# Mutating a nanobody against bacterial guanylate kinase

The target, bacterial guanylate kinase: MGSLPASGVLVVLSGPSGVGKTAISEKVIERGNYVRAITATTRSPRDGEQDGVDYHFLSREAFEERIGQGGFLEYAEVHGNLYGSPRADIEKQQQQAHAVLLLIDVQGAKTLREQDVDALHVFLEPPGLEELQRRLADRGDETSEEMELRLENARAELEQKNNYDHCVVNDDLEQAADRLVRILEEEWQRRVGQ

The starting binder, a nanobody: QVQLQESGGGSVQAGGSLRLSCVASGSTDSINDMDWYRQAPGKQRELVAGINRGGGTDYGDFVKGRFTISRDNAKNTVYLQMDSLKPEDTAVYYCAAEWGPGYPGDDAYWGHGTQVTVSS

Computed backbone of the complex, before any changes:
């Protein structure tokens, strides 16, 4: 197997809940030599899930040992389980793909920037806060208090977009995926030409 | 967009049973996982059970065989059969639908929750 002329780009994809990060990443992966970063977790595997494919499944003790060894780019506890971006495994993916897509929130992305991790930061945004508000309201099953909390969280996340290298509006899934692919290919060509 | 409607909560004596339902509507073709979470006052939200598109299931350690998750793909509905209920199971139970593997809550849709109260 021939080696790539450069390491693939680590791409941090963030955006507010409901913006379509997973859907756009699936479309992007279909269109080139791109893969999604495989997250590590302490959650038990479900029947049919494969270690190293769906997640890297670790015991809590093993996860915590890796934390102590600096083995994660970032990690968090979510709903009683630990989740993290395993450094060595992601670096291995970068040797085999033009881009590795890391879908994390703005706090995880900030952690990577503070640690000077070499990554391209892309913020995925809805067409506007008004449109996000309408999409959430159209569900019709939320209280006013729940809606206001979601809107506050979305506003806070949107304020973070100036900390990213690129912003992509997800107005139409196919077109947003095309725009993201163009960004990824430009960065790949830049890195190859260095 | 996906909309989730939970039902089946209520009050029951310890040792009793309840069956929760969660109906998904809207753009459901891309849902990978459907999960039940619970949150008691003052505690963190925790996974109760999950079921993926292929029918694989997972349970929180505290369940210990008392609960069963199942899925009816024709009705876009997931069920949680809860047997041998204990007062410690008192919580709001939330249905969640997720598009793929990753951090929980990234592009997840949540229901409003249904209250389960188990009295001694």
């Amino acid at each position: 197997m021939g080696s790539l002329p450069a390491s693939g780009v680590l791409v941090v994809l963030s955006g507010p809940s409901g913006v379509g990060k997973t859907a756009i990443s699936e479309k992007v992966i279909e269109r080139g030599n791109y893969v999604r970063a495989i997250t590590a977790t302490t959650r038990s595997p479900r029947d049919g899930e494969q270690d190293g494919v769906d997640y890297h499944f670790l015991s809590r003790e093993a996860f915590e040992e890796r934390i102590g060894q600096g083995g994660f780019l970032e990690y968090a506890e979510v709903h009683g389980n630990l989740y993290g971006s395993p450094r060595a495994d992601i670096e291995k993916q970068q040797q085999q793909a033009h881009a590795v897509l890391l879908l994390i929130d703005v706090q995880g992305a900030k952690t990577l920037r503070e640690q000077d991790v070499d990554a391209l930061h892309v913020f995925l945004e809805p067409p506007g806060l008004e449109e996000l508000q309408r999409r959430l309201a159209d569900r019709g099953d939320e209280t006013s208090e729940e809606m206001e909390l979601r809107l506050e969280n979305a506003r806070a996340e949107l304020e973070q977009k100036n900390n990213y290298d690129h912003c992509v509006v997800n107005d139409d899934l196919e077109q947003a995926a095309d725009r993201l692919v163009r960004i990824l290919e430009e960065e790949w060509q830049r890195r190859v030409g260095q | 967009q996906v909309q989730l409607q939970e039902s089946g909560g209520g009050s029951v004596q310890a040792g009793g049973s309840l069956r929760l339902s969660c109906v998904a509507s809207g753009s459901t073709d891309s849902i990978n996982d459907m999960d039940w979470y619970r949150q008691a006052p003052g505690k963190q939200r925790e996974l109760v059970a999950g079921i993926n598109r292929g029918g694989g299931t997972d349970y929180g350690d505290f369940v210990k065989g008392r609960f069963t998750i199942s899925r009816d793909n024709a009705k876009n509905t997931v069920y949680l059969q809860m047997d041998s209920l204990k007062p410690e199971d008192t919580a709001v139970y939330y249905c969640a639908a997720e598009w793929g593997p990753g951090y929980p809550g990234d592009d997840a849709y949540w229901g409003h929750g249904t209250q389960v109260t188990v009295s001694s």

Numbering runs sequentially along each chain rather than following an antibody scheme. The target site mixes charged residues (K21, R36, R46, E74, D105) with polar ones (T22, S85) and aromatic or aliphatic ones (Y55, V78, Y83, L103, I104). All structures and binding effects here are computed rather than measured, and may be mistaken.

Each mutant is made from, and compared with, the working design, meaning the best binder so far. At first this is the starting nanobody, which has no reliable pose and so no contacts that can be named.

## The binder's CDR loops

What happens when G100R and Y103F add a positive charge to CDR3 and remove a hydroxyl?

Prediction: The mutant underperforms in silico. Its placement is uncertain, so contacts cannot explain why.

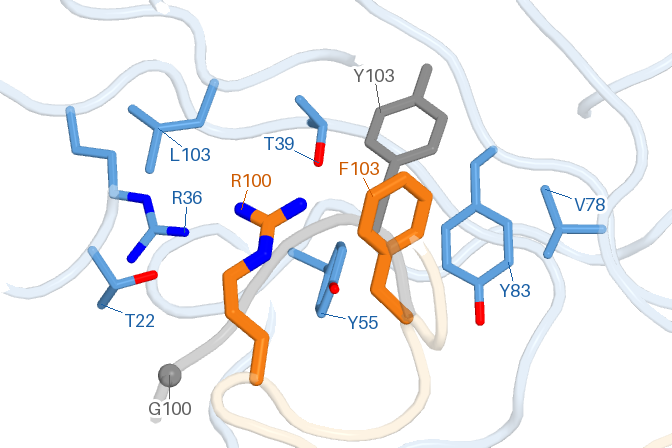
G100R and Y103F are shown with target T22, R36 and Y83, with old side chains gray, new ones orange and target residues blue. Throughout, dashed lines are the polar contacts of just the one model drawn; the description keeps to bonds found in a majority of the models.

How do two serines fare, G56S in CDR2 and D106S in CDR3?

Prediction: By the model, this mutant is less likely to bind, and no dependable pose emerges.

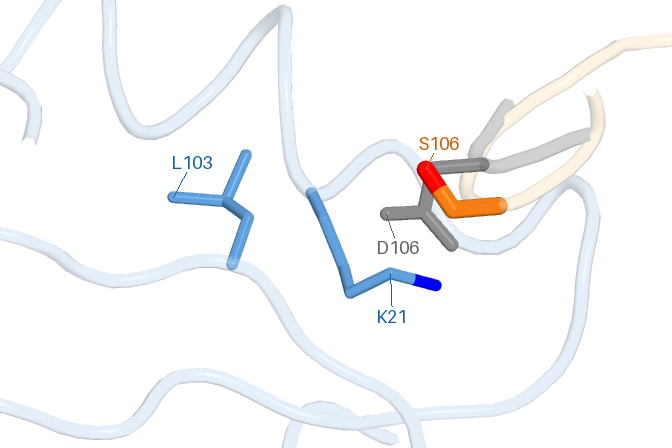
D106S is shown with target K21 and L103.

What if N52I makes CDR2 more hydrophobic while Y103S removes a ring from CDR3?

Prediction: The calculation disfavors the pair and leaves the interface unresolved.

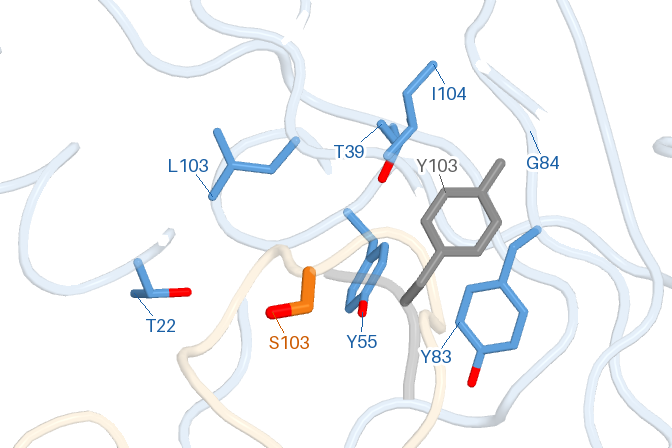
Y103S is shown with target T39, Y55 and Y83.

What comes of adding aromatic bulk to CDR3 through G100F and Y103W?

Prediction: Predicted binding is reduced, and neither ring can be assigned a partner.

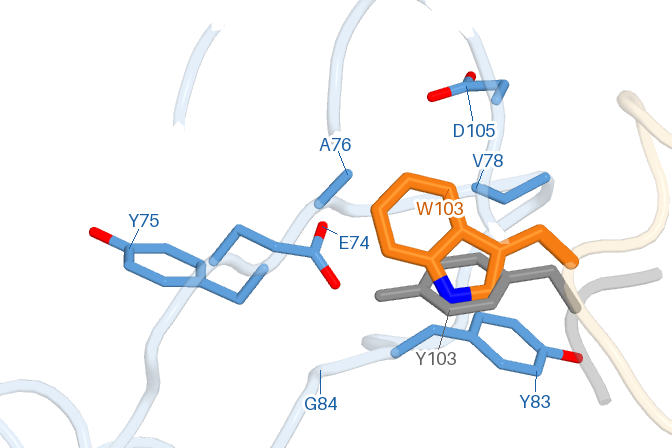
Y103W is shown with target E74, V78 and Y83.

How does G56H in CDR2 fare alongside D106N, which neutralizes a CDR3 acid?

Prediction: This combination underperforms in silico, again without a settled position on the target.

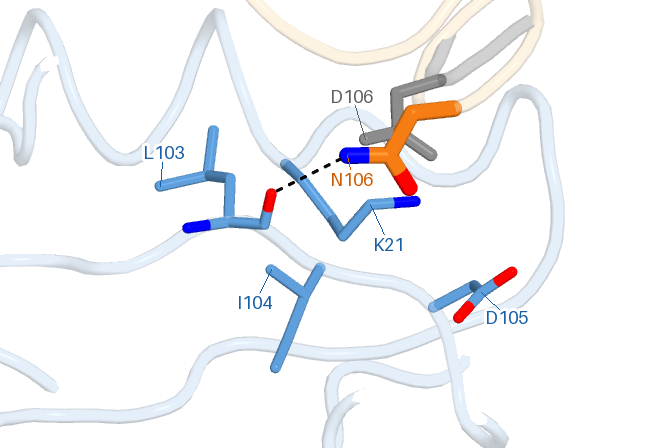
D106N is shown with target K21, L103, I104 and D105.

What follows from N32I, a hydrophobic swap in CDR1, with G105S, which replaces a flexible CDR3 glycine?

Prediction: The model rates binding as less likely, and the structure is too uncertain to suggest a cause.

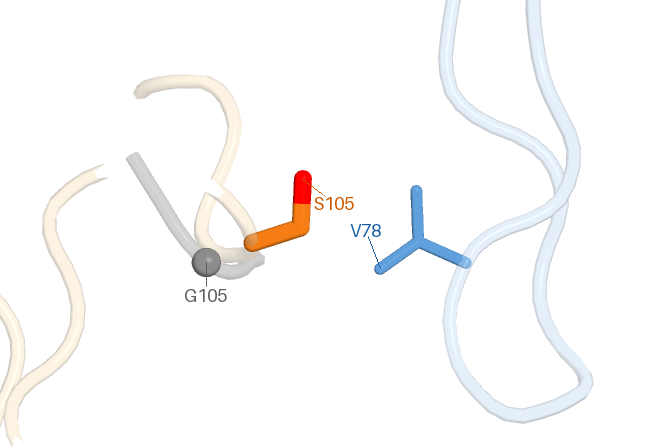
G105S is shown with target V78.

What does G100F do by itself?

Prediction: It is disfavored by the calculation. Phenylalanine here is thus a drawback even without Y103W, though there is no trustworthy pose to show why.

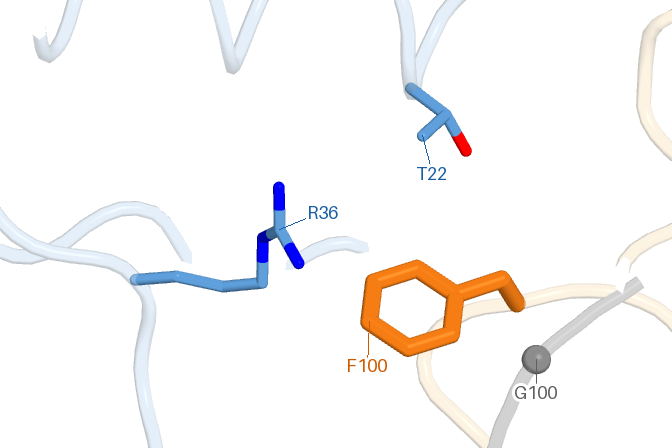
G100F is shown with target T22 and R36, with the old binder laid onto the new pose.

What if I51W enlarges a CDR2 side chain while Y103A shrinks one in CDR3?

Prediction: Predicted binding is reduced, and the binder's placement stays in doubt.

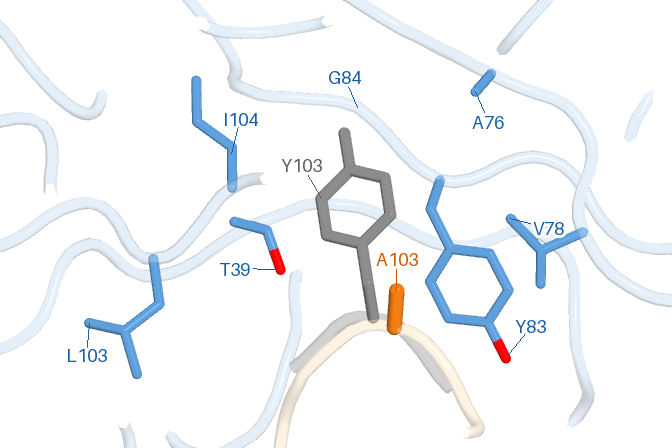
Y103A is shown with target T39, V78 and Y83.

How does CDR3 respond to P104I and Y109F, which remove a rigid proline and a hydroxyl?

Prediction: The mutant underperforms in silico, with no clear interface to interpret. The starting nanobody remains the working design.

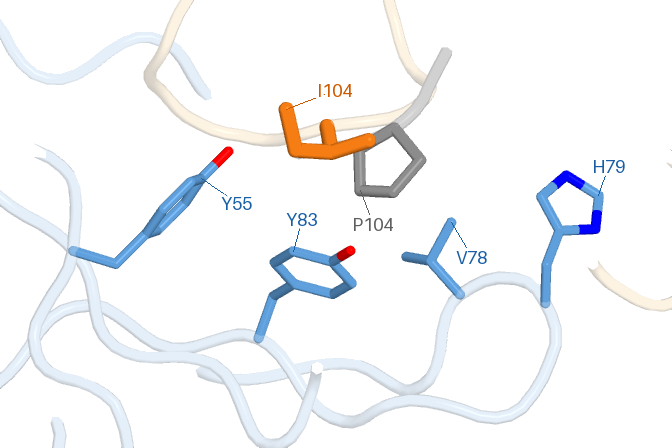
P104I is shown with target Y55, V78, H79 and Y83.

What about W99E and P101A, which trade a large CDR3 ring for an acid and remove a different proline?

Prediction: The mutant outperforms in silico and becomes the working design, now with a defined pose. Binder E99 rests against target T22 and hydrogen-bonds to the backbone of target A23, while binder A101 only grazes target R36, T39, D54 and Y55. A carboxylate may suit this polar spot better than bulky tryptophan, but neither mutation is tested alone.

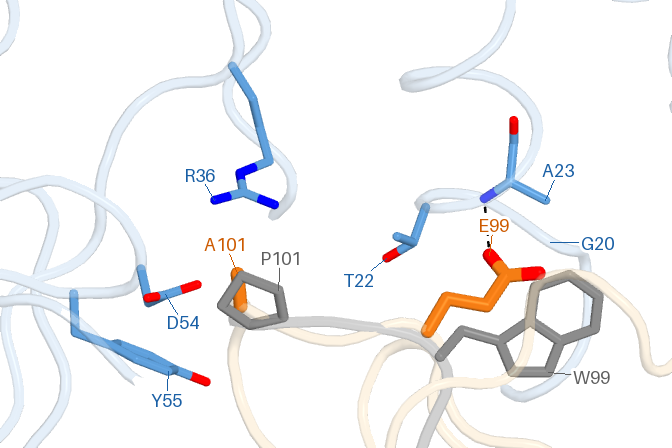
W99E and P101A are shown with target T22, A23, R36, D54 and Y55.

## The middle of CDR3

Binder Y103 lies against target T39 and Y83, hydrogen-bonding to target E74 and the backbone of target Y83 and G84. Binder D106 makes backbone-mediated hydrogen bonds with target K21 and D105, but presses close to the latter's like charge. What do Y103R and D106V do?

Prediction: Predicted binding is improved, and both mutations are kept. Binder R103 forms salt bridges with target E74 and D105 and leans on target V78 and Y83. Binder V106 keeps the backbone bond to target K21 and nestles against target L103, I104 and D105.

The pair probably suits this acidic patch by adding a positive charge and removing a repelling one, although the credit cannot be divided. D106S and D106N also remove the acid, but they lack valine's hydrophobic surface and come with other mutations in a different background.

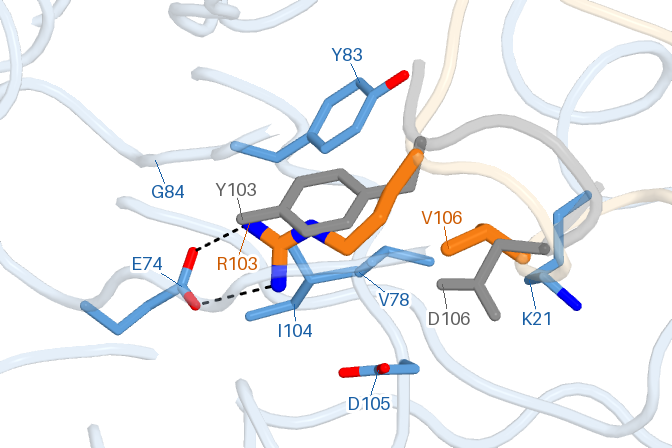
Y103R and D106V are shown with target K21, E74, Y83, I104 and D105.

Binder A101 now brushes target R36, D54 and Y55, and binder G105 scarcely reaches target S17. What is the effect of A101P with G105N?

Prediction: The calculation favors this mutant, which becomes the working design. The restored binder P101 sits against target R36, D54 and Y55, while binder N105 contacts target V78 and hydrogen-bonds to target D105. Binder R103 gains a hydrogen bond to target S85 but loses its contact with target V78 and its bridge to target D105. Binder D107 also stops resting on target K21.

Fuller contact at two loosely fitting positions plausibly outweighs those losses. Proline's return also hints that W99E drives the earlier gain.

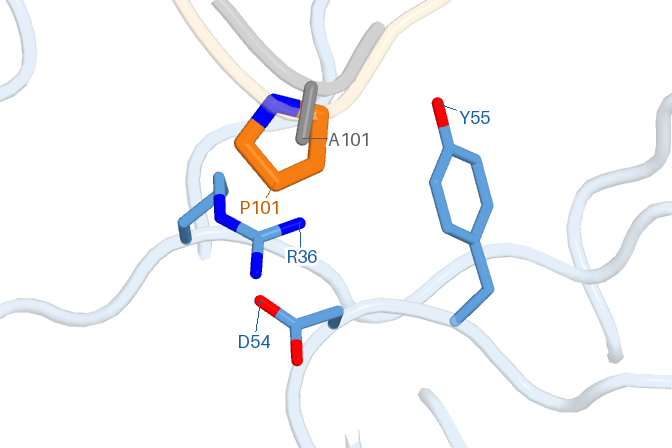
A101P is shown with target R36, D54 and Y55.

## Charged residues of CDR2 and CDR3

Binder D58 in CDR2 lies against target R46 and forms a salt bridge with it. Binder R103 pairs with target E74 and also contacts target Y83 and S85. What happens when D58Q and R103N turn both into neutral amides?

Prediction: The mutant is less likely to bind, by the model, and is set aside. Binder Q58 touches target R43, S44 and R46, and binder N103 touches target V78 and Y83. However, both salt bridges vanish, as does the hydrogen bond from binder N105 to target D105. Neutral contact seems a poor substitute for charge pairing, though either mutation could be responsible.

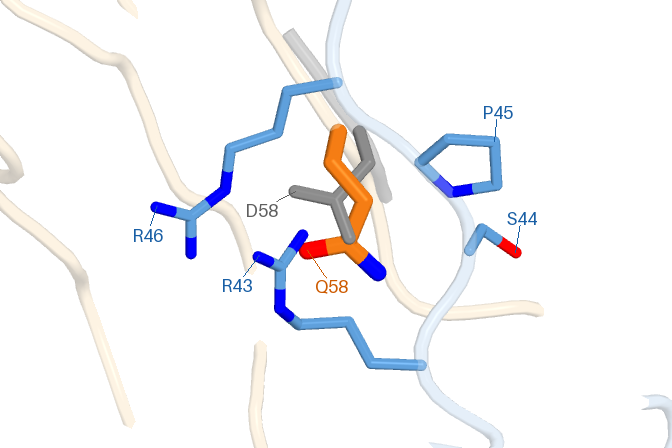
D58Q is shown with target R43, S44 and R46.

Binder E98, at the start of CDR3, makes only glancing contact with target R46. How does E98I fare?

Prediction: It outperforms the working design in silico and is carried forward. Binder I98 has no lasting contact with the target, so direct contacts do not explain the gain. Binder R103 newly touches target T39, which suggests that isoleucine may act by adjusting the loop's shape.

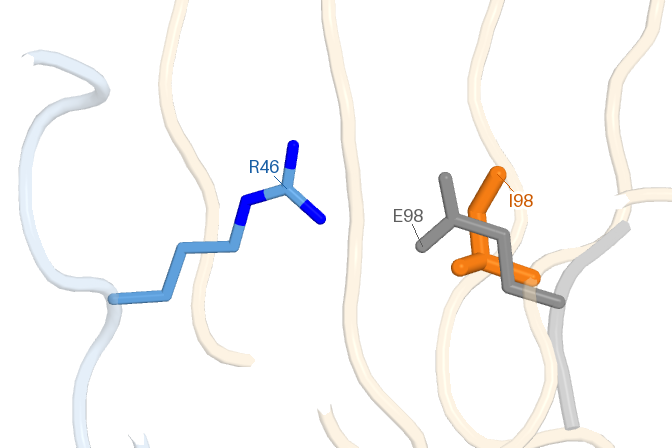
E98I is shown with target R46.

Binder E99 rests on target T22, while binder D107 hydrogen-bonds to that threonine and forms a salt bridge with target R36. What results from E99G with D107F?

Prediction: Predicted binding is greatly reduced, and the model can no longer place the binder reliably. Neither mutation is kept. The two acids may help anchor CDR3, although glycine's flexibility or phenylalanine's bulk could also disturb it, and these effects are not separated.

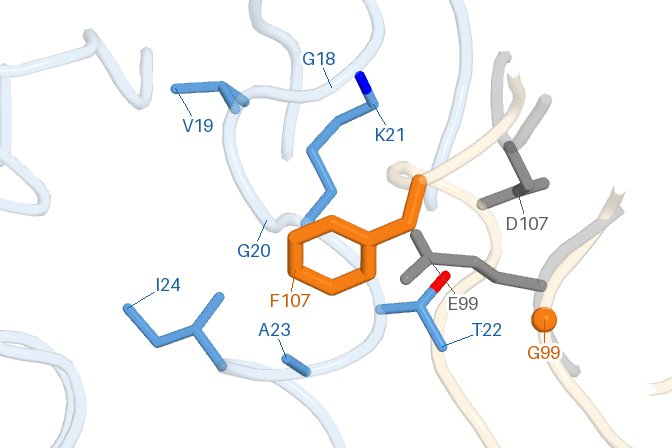
E99G and D107F are shown with target K21, T22 and A23, with the mutant laid onto the earlier design's pose.

## The whole interface

The best design carries E98I, W99E, Y103R, G105N and D106V. By the model, it is far more likely to bind than the starting nanobody, and its interface is predicted with confidence.

Its sequence: QVQLQESGGGSVQAGGSLRLSCVASGSTDSINDMDWYRQAPGKQRELVAGINRGGGTDYGDFVKGRFTISRDNAKNTVYLQMDSLKPEDTAVYYCAAIEGPGRPNVDAYWGHGTQVTVSS

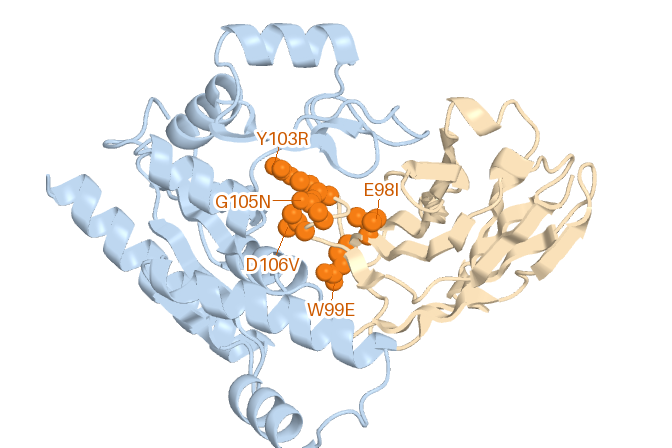
The final complex is shown with the target pale blue, the binder pale orange and side chains that differ from the start as orange spheres.

The predictions favor a binder whose CDR3 matches the target's charges and fills the spaces between them. That means arginine at binder position 103 for target E74, and acids at 99 and 107 near target T22, with the latter also reaching target R36. Compact nonpolar residues supply the packing: binder P101 on target Y55, binder P104 on target V78 and Y83, and binder V106 on target L103 and I104. Binder N105 offers a neutral hydrogen-bonding partner to target D105, and isoleucine is preferred to glutamate at binder position 98.

Outside CDR3, binder D33 and D35 form salt bridges with target R46, with binder D58 lying alongside. The binder's framework residues Y37, R45 and W110 gather around target H79.

The calculations argue against phenylalanine at binder position 100, at least in the starting nanobody. On the less direct evidence of paired mutations, they also disfavor placing an acid beside target D105, neutralizing binder D58 and R103 together and, above all, replacing binder E99 and D107 with glycine and phenylalanine.